# Fitting a nanobody to TonB

How does a binder grip a surface where greasy and charged side chains sit side by side? This site on the energy transducer TonB, from Pseudomonadota, posed that problem, with aromatic rings and charges along a helix and exposed backbone in nearby loops. All structures and binding outcomes here came from prediction, not measurement.

The target: METDLQGGGGIGIGGGGAGDERRSWYSRMISRQLEDELKRAKRLQGKDYRVVAQIWFGPTGAVSRVQLDKGTGDVELDEALRQEIMQVTLREVLPGDIPQPVRLRVVSR

The starting nanobody: QVQLQESGGGLVQAGGSLRLSCAASGSDLSDYIVTWYRQAPGKQREWVATMLIAGLKPYASSVEGRFTLSRDNAKNTVYLQMNSLKPEDTAVYYCNLATLARSYWGQGTQVTVSS

Structure prediction before any mutation:
Amino acid sequence: METDLQGGGGIGIGGGGAGDERRSWYSRMISRQLEDELKRAKRLQGKDYRVVAQIWFGPTGAVSRVQLDKGTGDVELDEALRQEIMQVTLREVLPGDIPQPVRLRVVSR
Amino acid sequence: QVQLQESGGGLVQAGGSLRLSCAASGSDLSDYIVTWYRQAPGKQREWVATMLIAGLKPYASSVEGRFTLSRDNAKNTVYLQMNSLKPEDTAVYYCNLATLARSYWGQGTQVTVSS
């Protein structure tokens, strides 16, 4: 059986419950890689931030678009965050049934 | 056209092992995200394990430590080694191949674990 992946999971065997743990795993994988890469970004070192970001990934895993929900209140820090996230390429490719944008909390350590 | 065949299911006693195969033709498995799901009668389909393209192999918490994914590129086949089987593992097991745009399903193979 062949299915297209656009438009979410209305087609297939079983209900939507099969995806909850799997999707959570992808979210954690993305968060872990993002956290590691942002921790190394010199422009973000010593800065304090806690934001929610919406992140779009292209077919190669490269970030194609970023939006911060509310920002940090510091326009320069917001732009630095956006620019650093834009440089990320995931080590793994996402399947088409992972909803985009991926919405993640991005927190300084 | 991509075609999938699962095999290796059967009846086994609790504590036993089985190895499931997902063999593909018409495309190279290494270009796909390969996922095993299972579904018991009257229950929702459950994610089991995924082999990602760059090599990560996440497992559902219910099977981690007992199930292992591997691949034989020469046979264009992904395996699911299932050890320490429990009656709760009884289900039809399905292999799914996915890219960003396309997904393919096999017809499934029955695994029955007797107590």
């Amino acid at each position: 059986m062949e299915t297209d992946l656009q438009g979410g999971g209305g087609i297939g065997i079983g209900g939507g419950g099969a995806g909850d743990e799997r999707r959570s795993w992808y979210s954690r994988m993305i968060s872990r890689q993002l956290e590691d890469e942002l921790k190394r970004a010199k422009r973000l070192q010593g800065k304090d931030y806690r934001v929610v970001a919406q992140i779009w990934f292209g077919p190669t895993g490269a970030v194609s678009r970023v939006q911060l929900d509310k920002g940090t209140g510091d326009v320069e820090l917001d732009e630095a965050l956006r620019q650093e996230i834009m440089q990320v390429t995931l080590r793994e490719v996402l399947p088409g049934d992972i909803p985009q944008p991926v919405r993640l909390r991005v927190v300084s350590r | 056209q991509v075609q999938l065949q699962e095999s290796g299911g059967g009846l086994v006693q609790a504590g036993g092992s089985l190895r499931l195969s997902c063999a593909a033709s018409g495309s190279d498995l290494s270009d796909y995200i390969v996922t095993w799901y299972r579904q018991a009668p009257g229950k929702q389909r459950e994610w089991v394990a995924t082999m990602l393209i760059a090599g990560l192999k996440p497992y559902a918490s219910s099977v981690e430590g007992r199930f292992t994914l591997s691949r034989d590129n020469a046979k264009n086949t992904v395996y699911l080694q299932m050890n320490s089987l429990k009656p709760e593992d009884t289900a039809v097991y399905y292999c799914n191949l996915a890219t960003l745009a396309r997904s393919y399903w096999g017809q499934g193979t029955q695994v029955t674990v007797s107590s």

Numbering runs sequentially along each chain, without an antibody scheme. At the start, the binder's framework lay against the target's Ala18, Glu21 and Arg22. CDR2 covered the target's Trp25, Tyr26 and Met29 and offered backbone hydrogen bonds to its Glu92, while CDR1 and CDR3 touched target prolines. Every replacement was made in the binder, on the current lead, meaning the best design so far.

## CDR2 and the target helix

In the first trial, the binder bearing Ala54 to Leu and Pro58 to Gly was predicted to engage TonB more tightly than the start. Leu54 kept alanine's contacts with the target's Glu92. Gly58 largely withdrew from the target's Trp25, and the binder's Trp47 and Thr50 now packed against that ring. Removing proline may have let them settle closer, though neither replacement was tested alone. Both were carried forward.

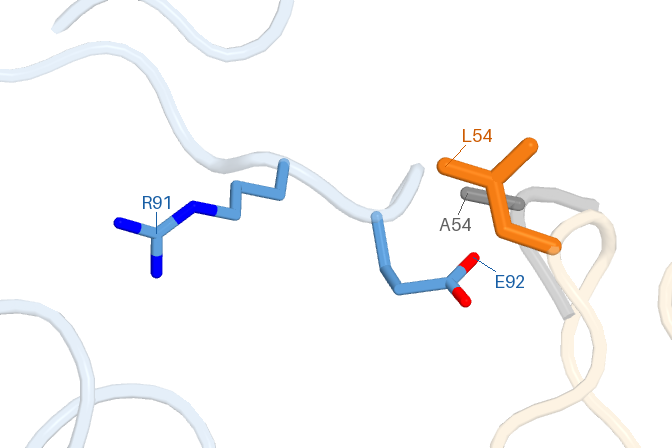
Ala54 to Leu beside the target's Arg91 and Glu92, with the old side chain gray, the new one orange and target residues blue. Dashes in these pictures mark polar contacts in a single prediction; the text follows the consensus of the predictions, so the two can differ.

For Gly58 to Leu with Tyr104 to Arg, the predicted outlook was strongly negative. Gly58 had grazed the target's Trp25 and Tyr104 had rested on its Glu2, but the variant could not be placed reliably. Leucine may have crowded the tryptophan, although the arginine could also have been responsible.

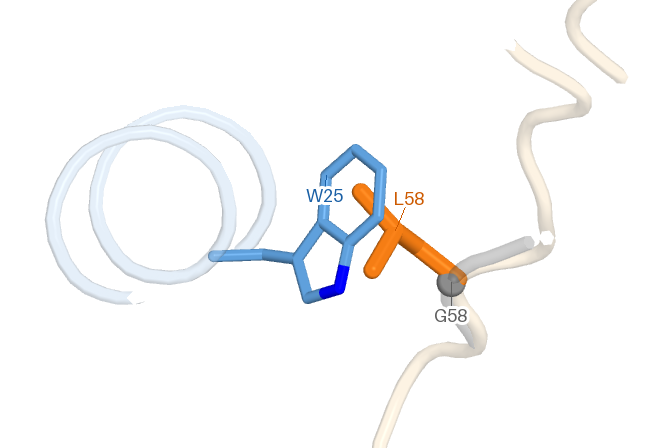
Gly58 to Leu, overlaid on the earlier pose, near the target's Trp25.

Thr50 to Glu with Tyr59 to Phe, set against the current lead, left the predicted advantage with the lead. Glu50 traded packing on the target's Trp25 for a salt bridge to Arg22 and a hydrogen bond and packing with Tyr26. Phe59 remained peripheral, and the pose shifted. Perhaps the new bonds did not repay the cost of stripping water from a carboxylate.

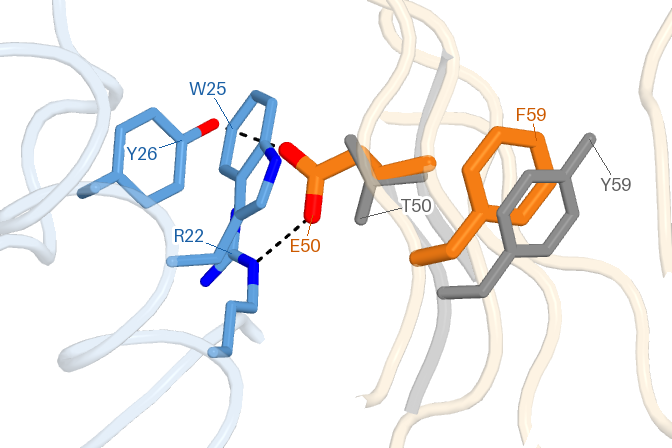
Thr50 to Glu and Tyr59 to Phe, with the target's Arg22, Trp25 and Tyr26.

## CDR3 and the target loops

When Leu100 to Phe was applied, binding was expected to strengthen. Leucine had touched the target's Pro59, whereas phenylalanine covered its Gly58 too. The pose shifted, and the backbones of binder Thr99 and Phe100 hydrogen-bonded to the backbone of target Gly96. A flat ring suits the exposed surface of glycine and proline, and it probably helped align the chains. This variant became the current lead.

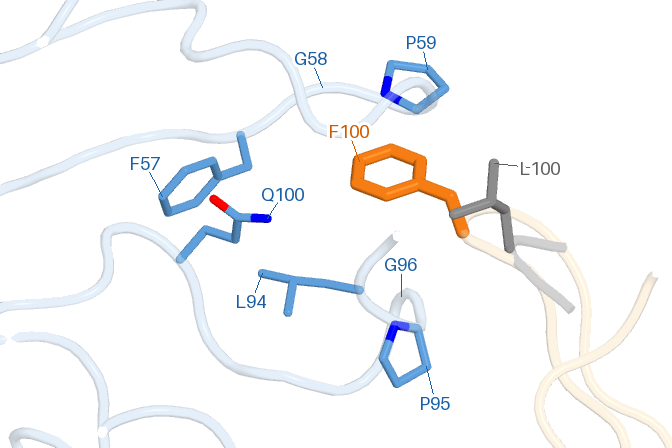
Leu100 to Phe among the target's Gly58, Pro59, Pro95 and Gly96.

## Around the target's Glu92 and Pro95

With Ile53 to Val, modelled binding came out about equal to the current lead. Both residues bonded to the target's Glu92 through their backbone, so the lost methyl group apparently mattered little. Ile53 stayed.

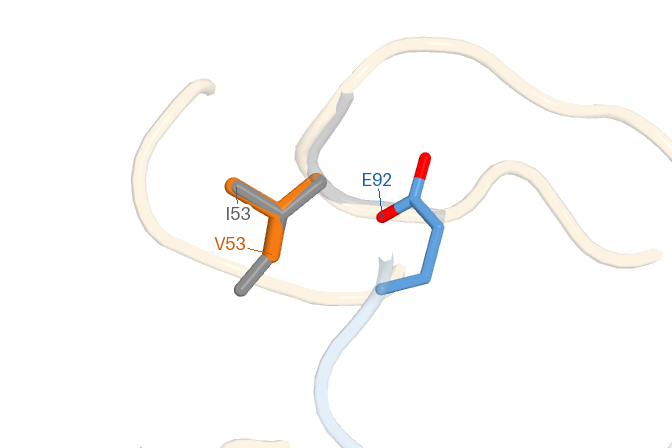
Ile53 to Val beside the target's Glu92, with the old binder overlaid on the new pose.

The prediction for Ile33 to Arg with Leu52 to Phe was that binding fell sharply. Ile33 had rested on the target's Pro95, and Leu52 on its Trp25, Tyr26, Met29 and Glu92. No dependable pose remained, so this trial alone could not separate added charge from added bulk.

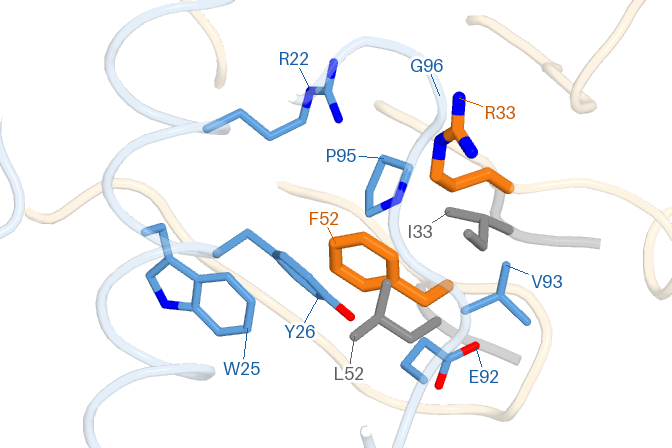
Leu52 to Phe and Ile33 to Arg, with the target's Trp25, Tyr26, Glu92 and Pro95.

The binder bearing Leu52 to Tyr and Leu56 to Ile was predicted to hold far less tightly than the current lead. Ile56 preserved leucine's packing, but Tyr52 lost the target's Met29, and binder Thr50 came off target Trp25. These modest changes did not explain so large a drop.

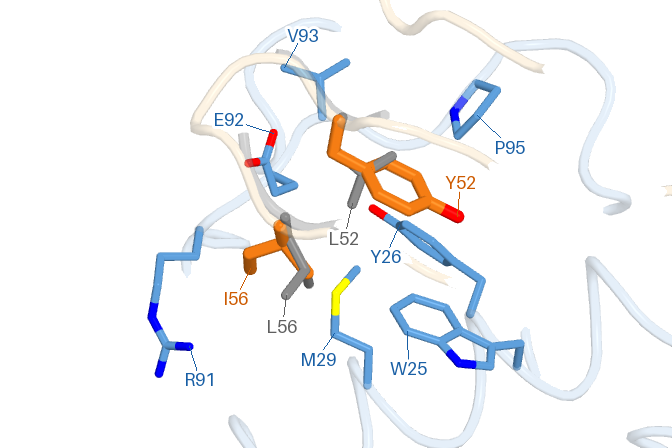
Leu52 to Tyr and Leu56 to Ile, with the target's Trp25, Tyr26, Met29 and Glu92.

For Ile33 to Trp with Leu54 to Tyr, the computed outlook was negative. Tyr54 kept the existing contacts, while Trp33 reached beyond the target's Pro95 to Val93 and Leu94, hydrogen-bonding to the Val93 backbone. But the pose shifted, and binder Thr50, Thr99 and Phe100 lost contact with target Trp25, Gly96 and Gly58, respectively. The local gain seemed to come at the expense of the wider fit.

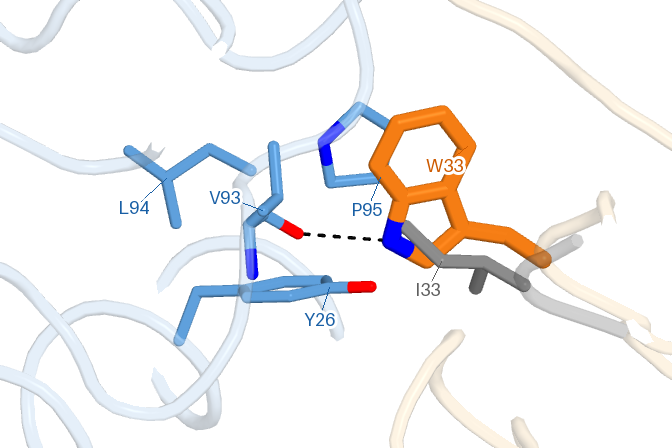
Ile33 to Trp beside the target's Val93, Leu94 and Pro95.

Leu54 to Glu against the current lead was a predicted tie. Even with an acid beside the target's Glu92, the backbone bond and packing survived, suggesting that the new charge could point toward water. Leu54 stayed.

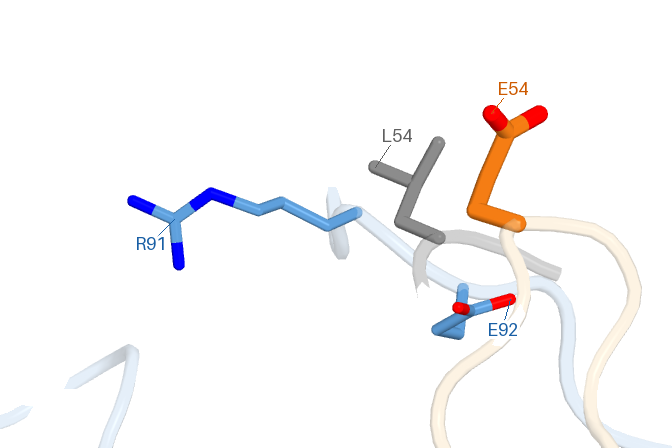
Leu54 to Glu near the target's Arg91 and Glu92.

When Leu52 to Phe was applied alone, binding was expected to hold steady. The ring touched the same target residues as leucine, while binder Thr50 left target Trp25 and binder Ile33 gained target Leu94. Phe52 was not adopted, but its tolerance implicated Arg33 in the earlier paired trial.

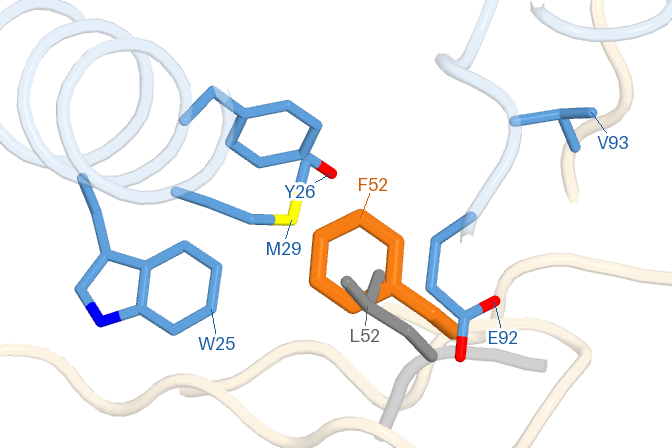
Leu52 to Phe among the target's Trp25, Tyr26, Met29 and Glu92.

With Leu52 to Val and Leu54 to Gln, predicted binding came out level with the current lead, which stayed. Gln54 kept leucine's contacts, the shorter Val52 no longer reached the target's Met29, and binder Gly55 lost its bond to target Glu92. Neither lost contact appeared essential.

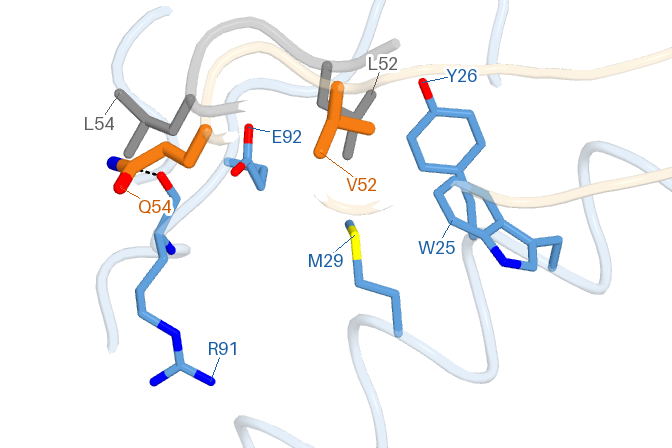
Leu52 to Val and Leu54 to Gln, with the target's Trp25, Met29 and Glu92.

## The surroundings of the target's Trp25

The call for Thr50 to Asp was a steep fall in predicted binding. Threonine had packed against the target's Trp25, and the variant found no convincing pose. Aspartate, shorter than glutamate, may have buried its charge without reaching the target's Arg22.

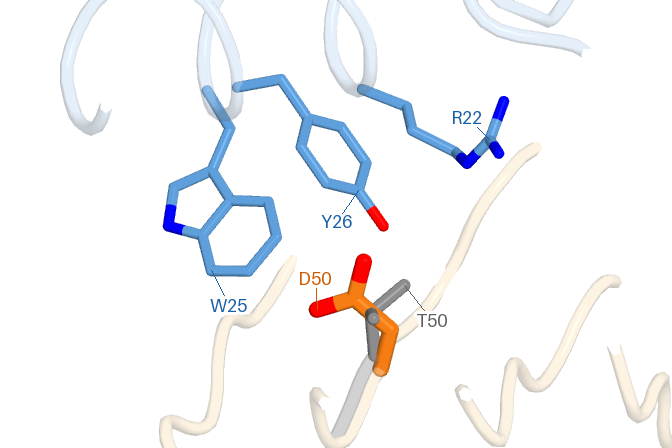
Thr50 to Asp, overlaid on the earlier pose, with the target's Arg22, Trp25 and Tyr26.

The binder bearing Thr50 to Gln and Lys57 to Glu was predicted to engage about as tightly as the current lead. Gln50 kept the packing on the target's Trp25, added packing on Tyr26, and hydrogen-bonded to Arg22 and Tyr26. Position 57 stayed at the margin. A neutral amide seemed to suit this spot better than either acid, but neither replacement was kept.

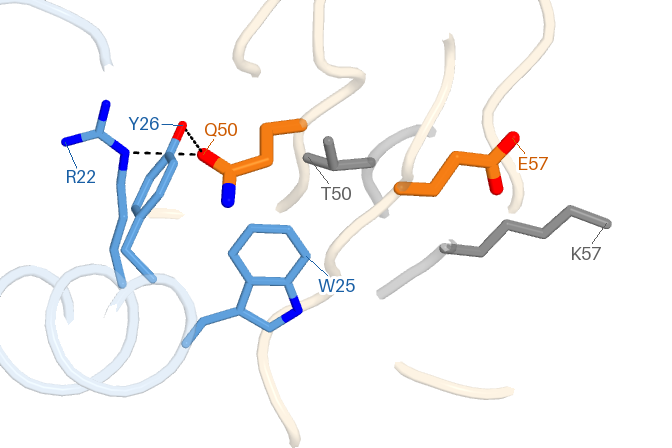
Thr50 to Gln and Lys57 to Glu, with the target's Arg22, Trp25 and Tyr26.

For Thr50 to Tyr with Ala98 to Gly, the modelled outlook was very poor. Thr50 had met the target's Trp25 and Ala98 had brushed its Pro95, but no reliable arrangement emerged. Tyrosine may have been too large, or glycine may have loosened CDR3.

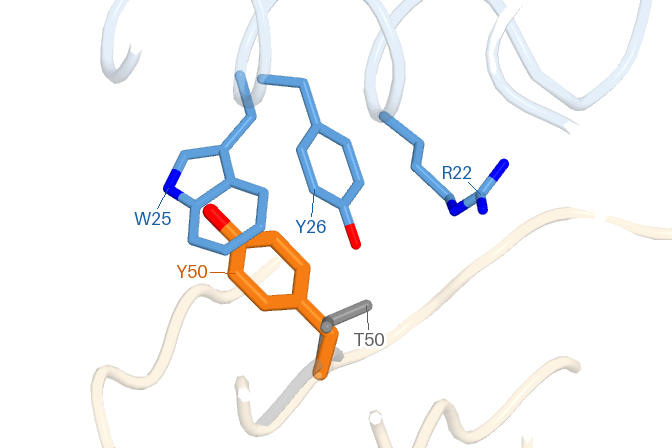
Thr50 to Tyr, overlaid on the earlier pose, with the target's Arg22, Trp25 and Tyr26.

Leu52 to Trp with Lys57 to Ile left the current lead far ahead in predicted binding. Trp52 retained the target's Trp25, Tyr26 and Glu92 but lost Met29, while Ile57, like lysine, hardly reached the target. Valine had lost the same contact harmlessly, so the contacts offered little explanation. The indole may simply have fitted awkwardly.

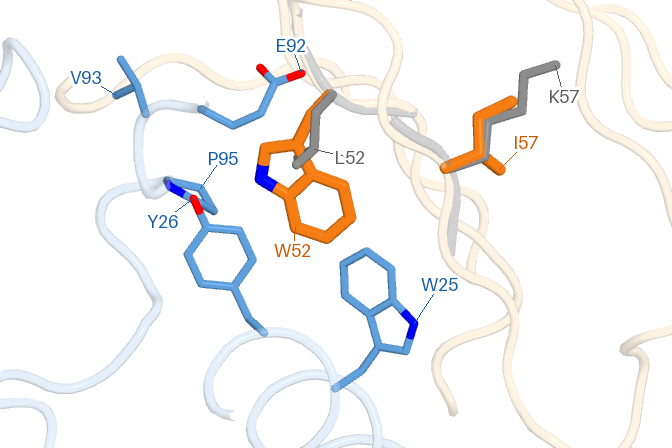
Leu52 to Trp and Lys57 to Ile near the target's Trp25, Tyr26 and Glu92, with the old binder overlaid on the new pose.

When Gly58 to Tyr was applied, binding was expected to weaken greatly. Glycine had only skimmed the target's Trp25, and with tyrosine the pose became uncertain. Together with the leucine trial, this suggested little room for a large side chain.

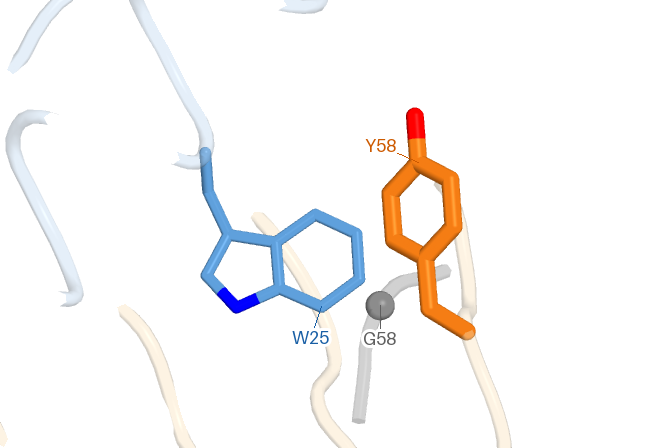
Gly58 to Tyr beside the target's Trp25.

## CDR1 together with CDR2

With Leu29 to Val and Leu52 to Ala, predicted binding came out stronger than for the current lead. Binder position 29 made no steady target contact before or after. Ala52 gave up the target's Trp25, Tyr26 and Met29, keeping only Glu92. Contacts did not explain the gain, which might have reflected less crowding or a better-seated CDR1. Both replacements were carried forward.

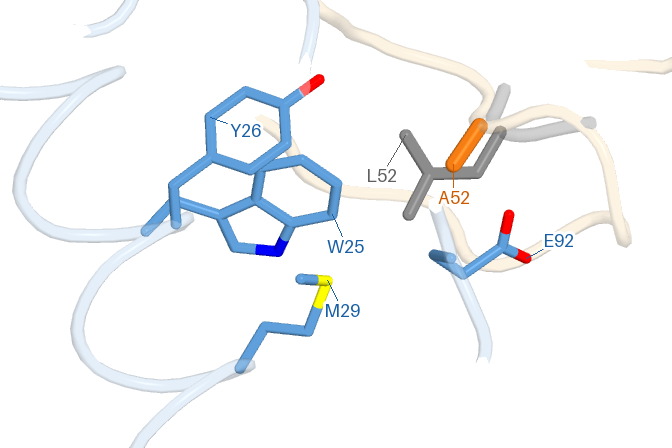
Leu52 to Ala, with the target's Trp25, Tyr26, Met29 and Glu92.

The prediction for Ile33 to Asn with Gly55 to Ser was that binding went down. Asn33 still touched the target's Pro95 and added a hydrogen bond to Tyr26, while Ser55 lost glycine's backbone bond to target Glu92. That bond had been dispensable before, so a polar group against proline or a strained CDR2 turn may have mattered more.

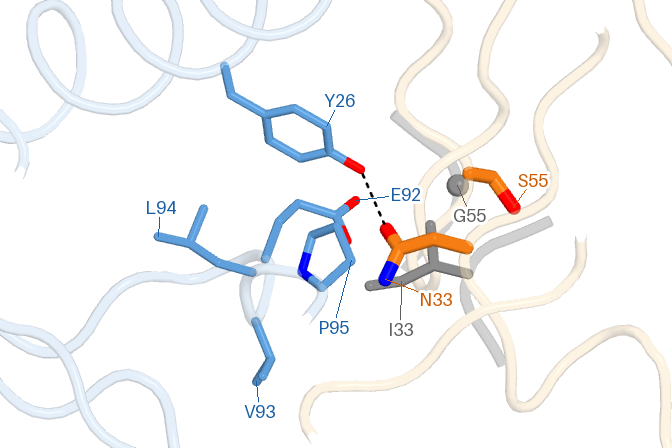
Ile33 to Asn and Gly55 to Ser, with the target's Tyr26, Glu92 and Pro95.

The binder bearing Ile33 to Arg and Lys57 to Arg was predicted to engage far less tightly than the current lead. Ile33 had covered the target's Pro95 and Lys57 had been peripheral, but the variant had no trustworthy pose. Arg33 again seemed the likelier cause, placing a long, charged chain against a nonpolar ring.

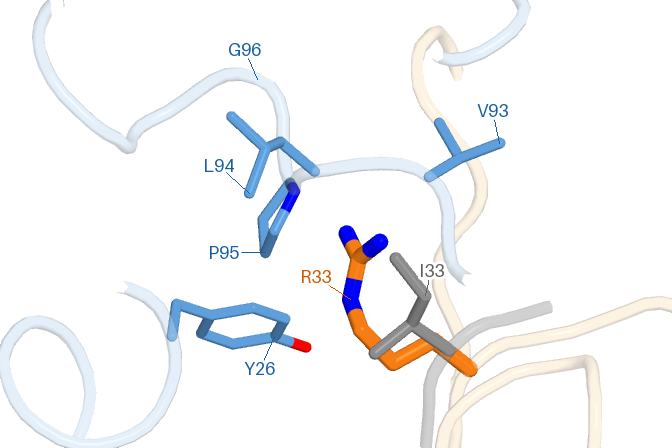
Ile33 to Arg near the target's Tyr26, Val93 and Pro95.

## What this surface asked of a binder

The best design overall carried Leu29 to Val, Leu52 to Ala, Ala54 to Leu, Pro58 to Gly and Leu100 to Phe. Its predicted binding was far better than the start's, with a confidently modelled interface.

Its sequence: QVQLQESGGGLVQAGGSLRLSCAASGSDVSDYIVTWYRQAPGKQREWVATMAILGLKGYASSVEGRFTLSRDNAKNTVYLQMNSLKPEDTAVYYCNLATFARSYWGQGTQVTVSS

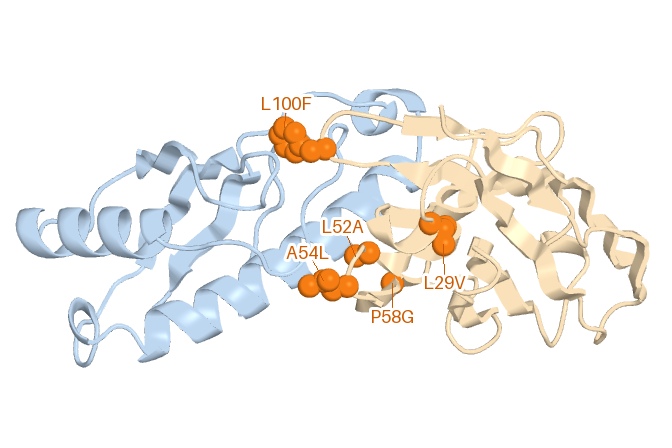
The final complex, with the target pale blue, the binder pale orange and side chains that differ from the start as orange spheres.

The predictions favored nonpolar cover for the target's Trp25, supplied by binder Trp47, Thr50 and Leu56, with glycine at 58 leaving room. They favored an aromatic ring at binder position 100 over the target's Gly58 and Pro59, alongside backbone pairing with its Gly96. Binder Tyr37 and Ser61, never varied, hydrogen-bonded to the target's Arg22 and Glu21.

The target's Glu92 was held mainly by the backbone of binder residues 53 to 56, and position 54 accepted varied side chains. The predictions also favored a compact hydrophobe at binder position 33 against the target's Pro95, and a small residue at 52, at least alongside Val29.

They argued against acids at binder position 50 and bulk at 58. From paired replacements only, they also cautioned against arginine, asparagine or tryptophan at 33, tyrosine at 50, and tyrosine or tryptophan at 52. Extra hydrogen bonds or a salt bridge were no guarantee of progress, and the predictions favored side chains that preserved the fit across both helix and loops.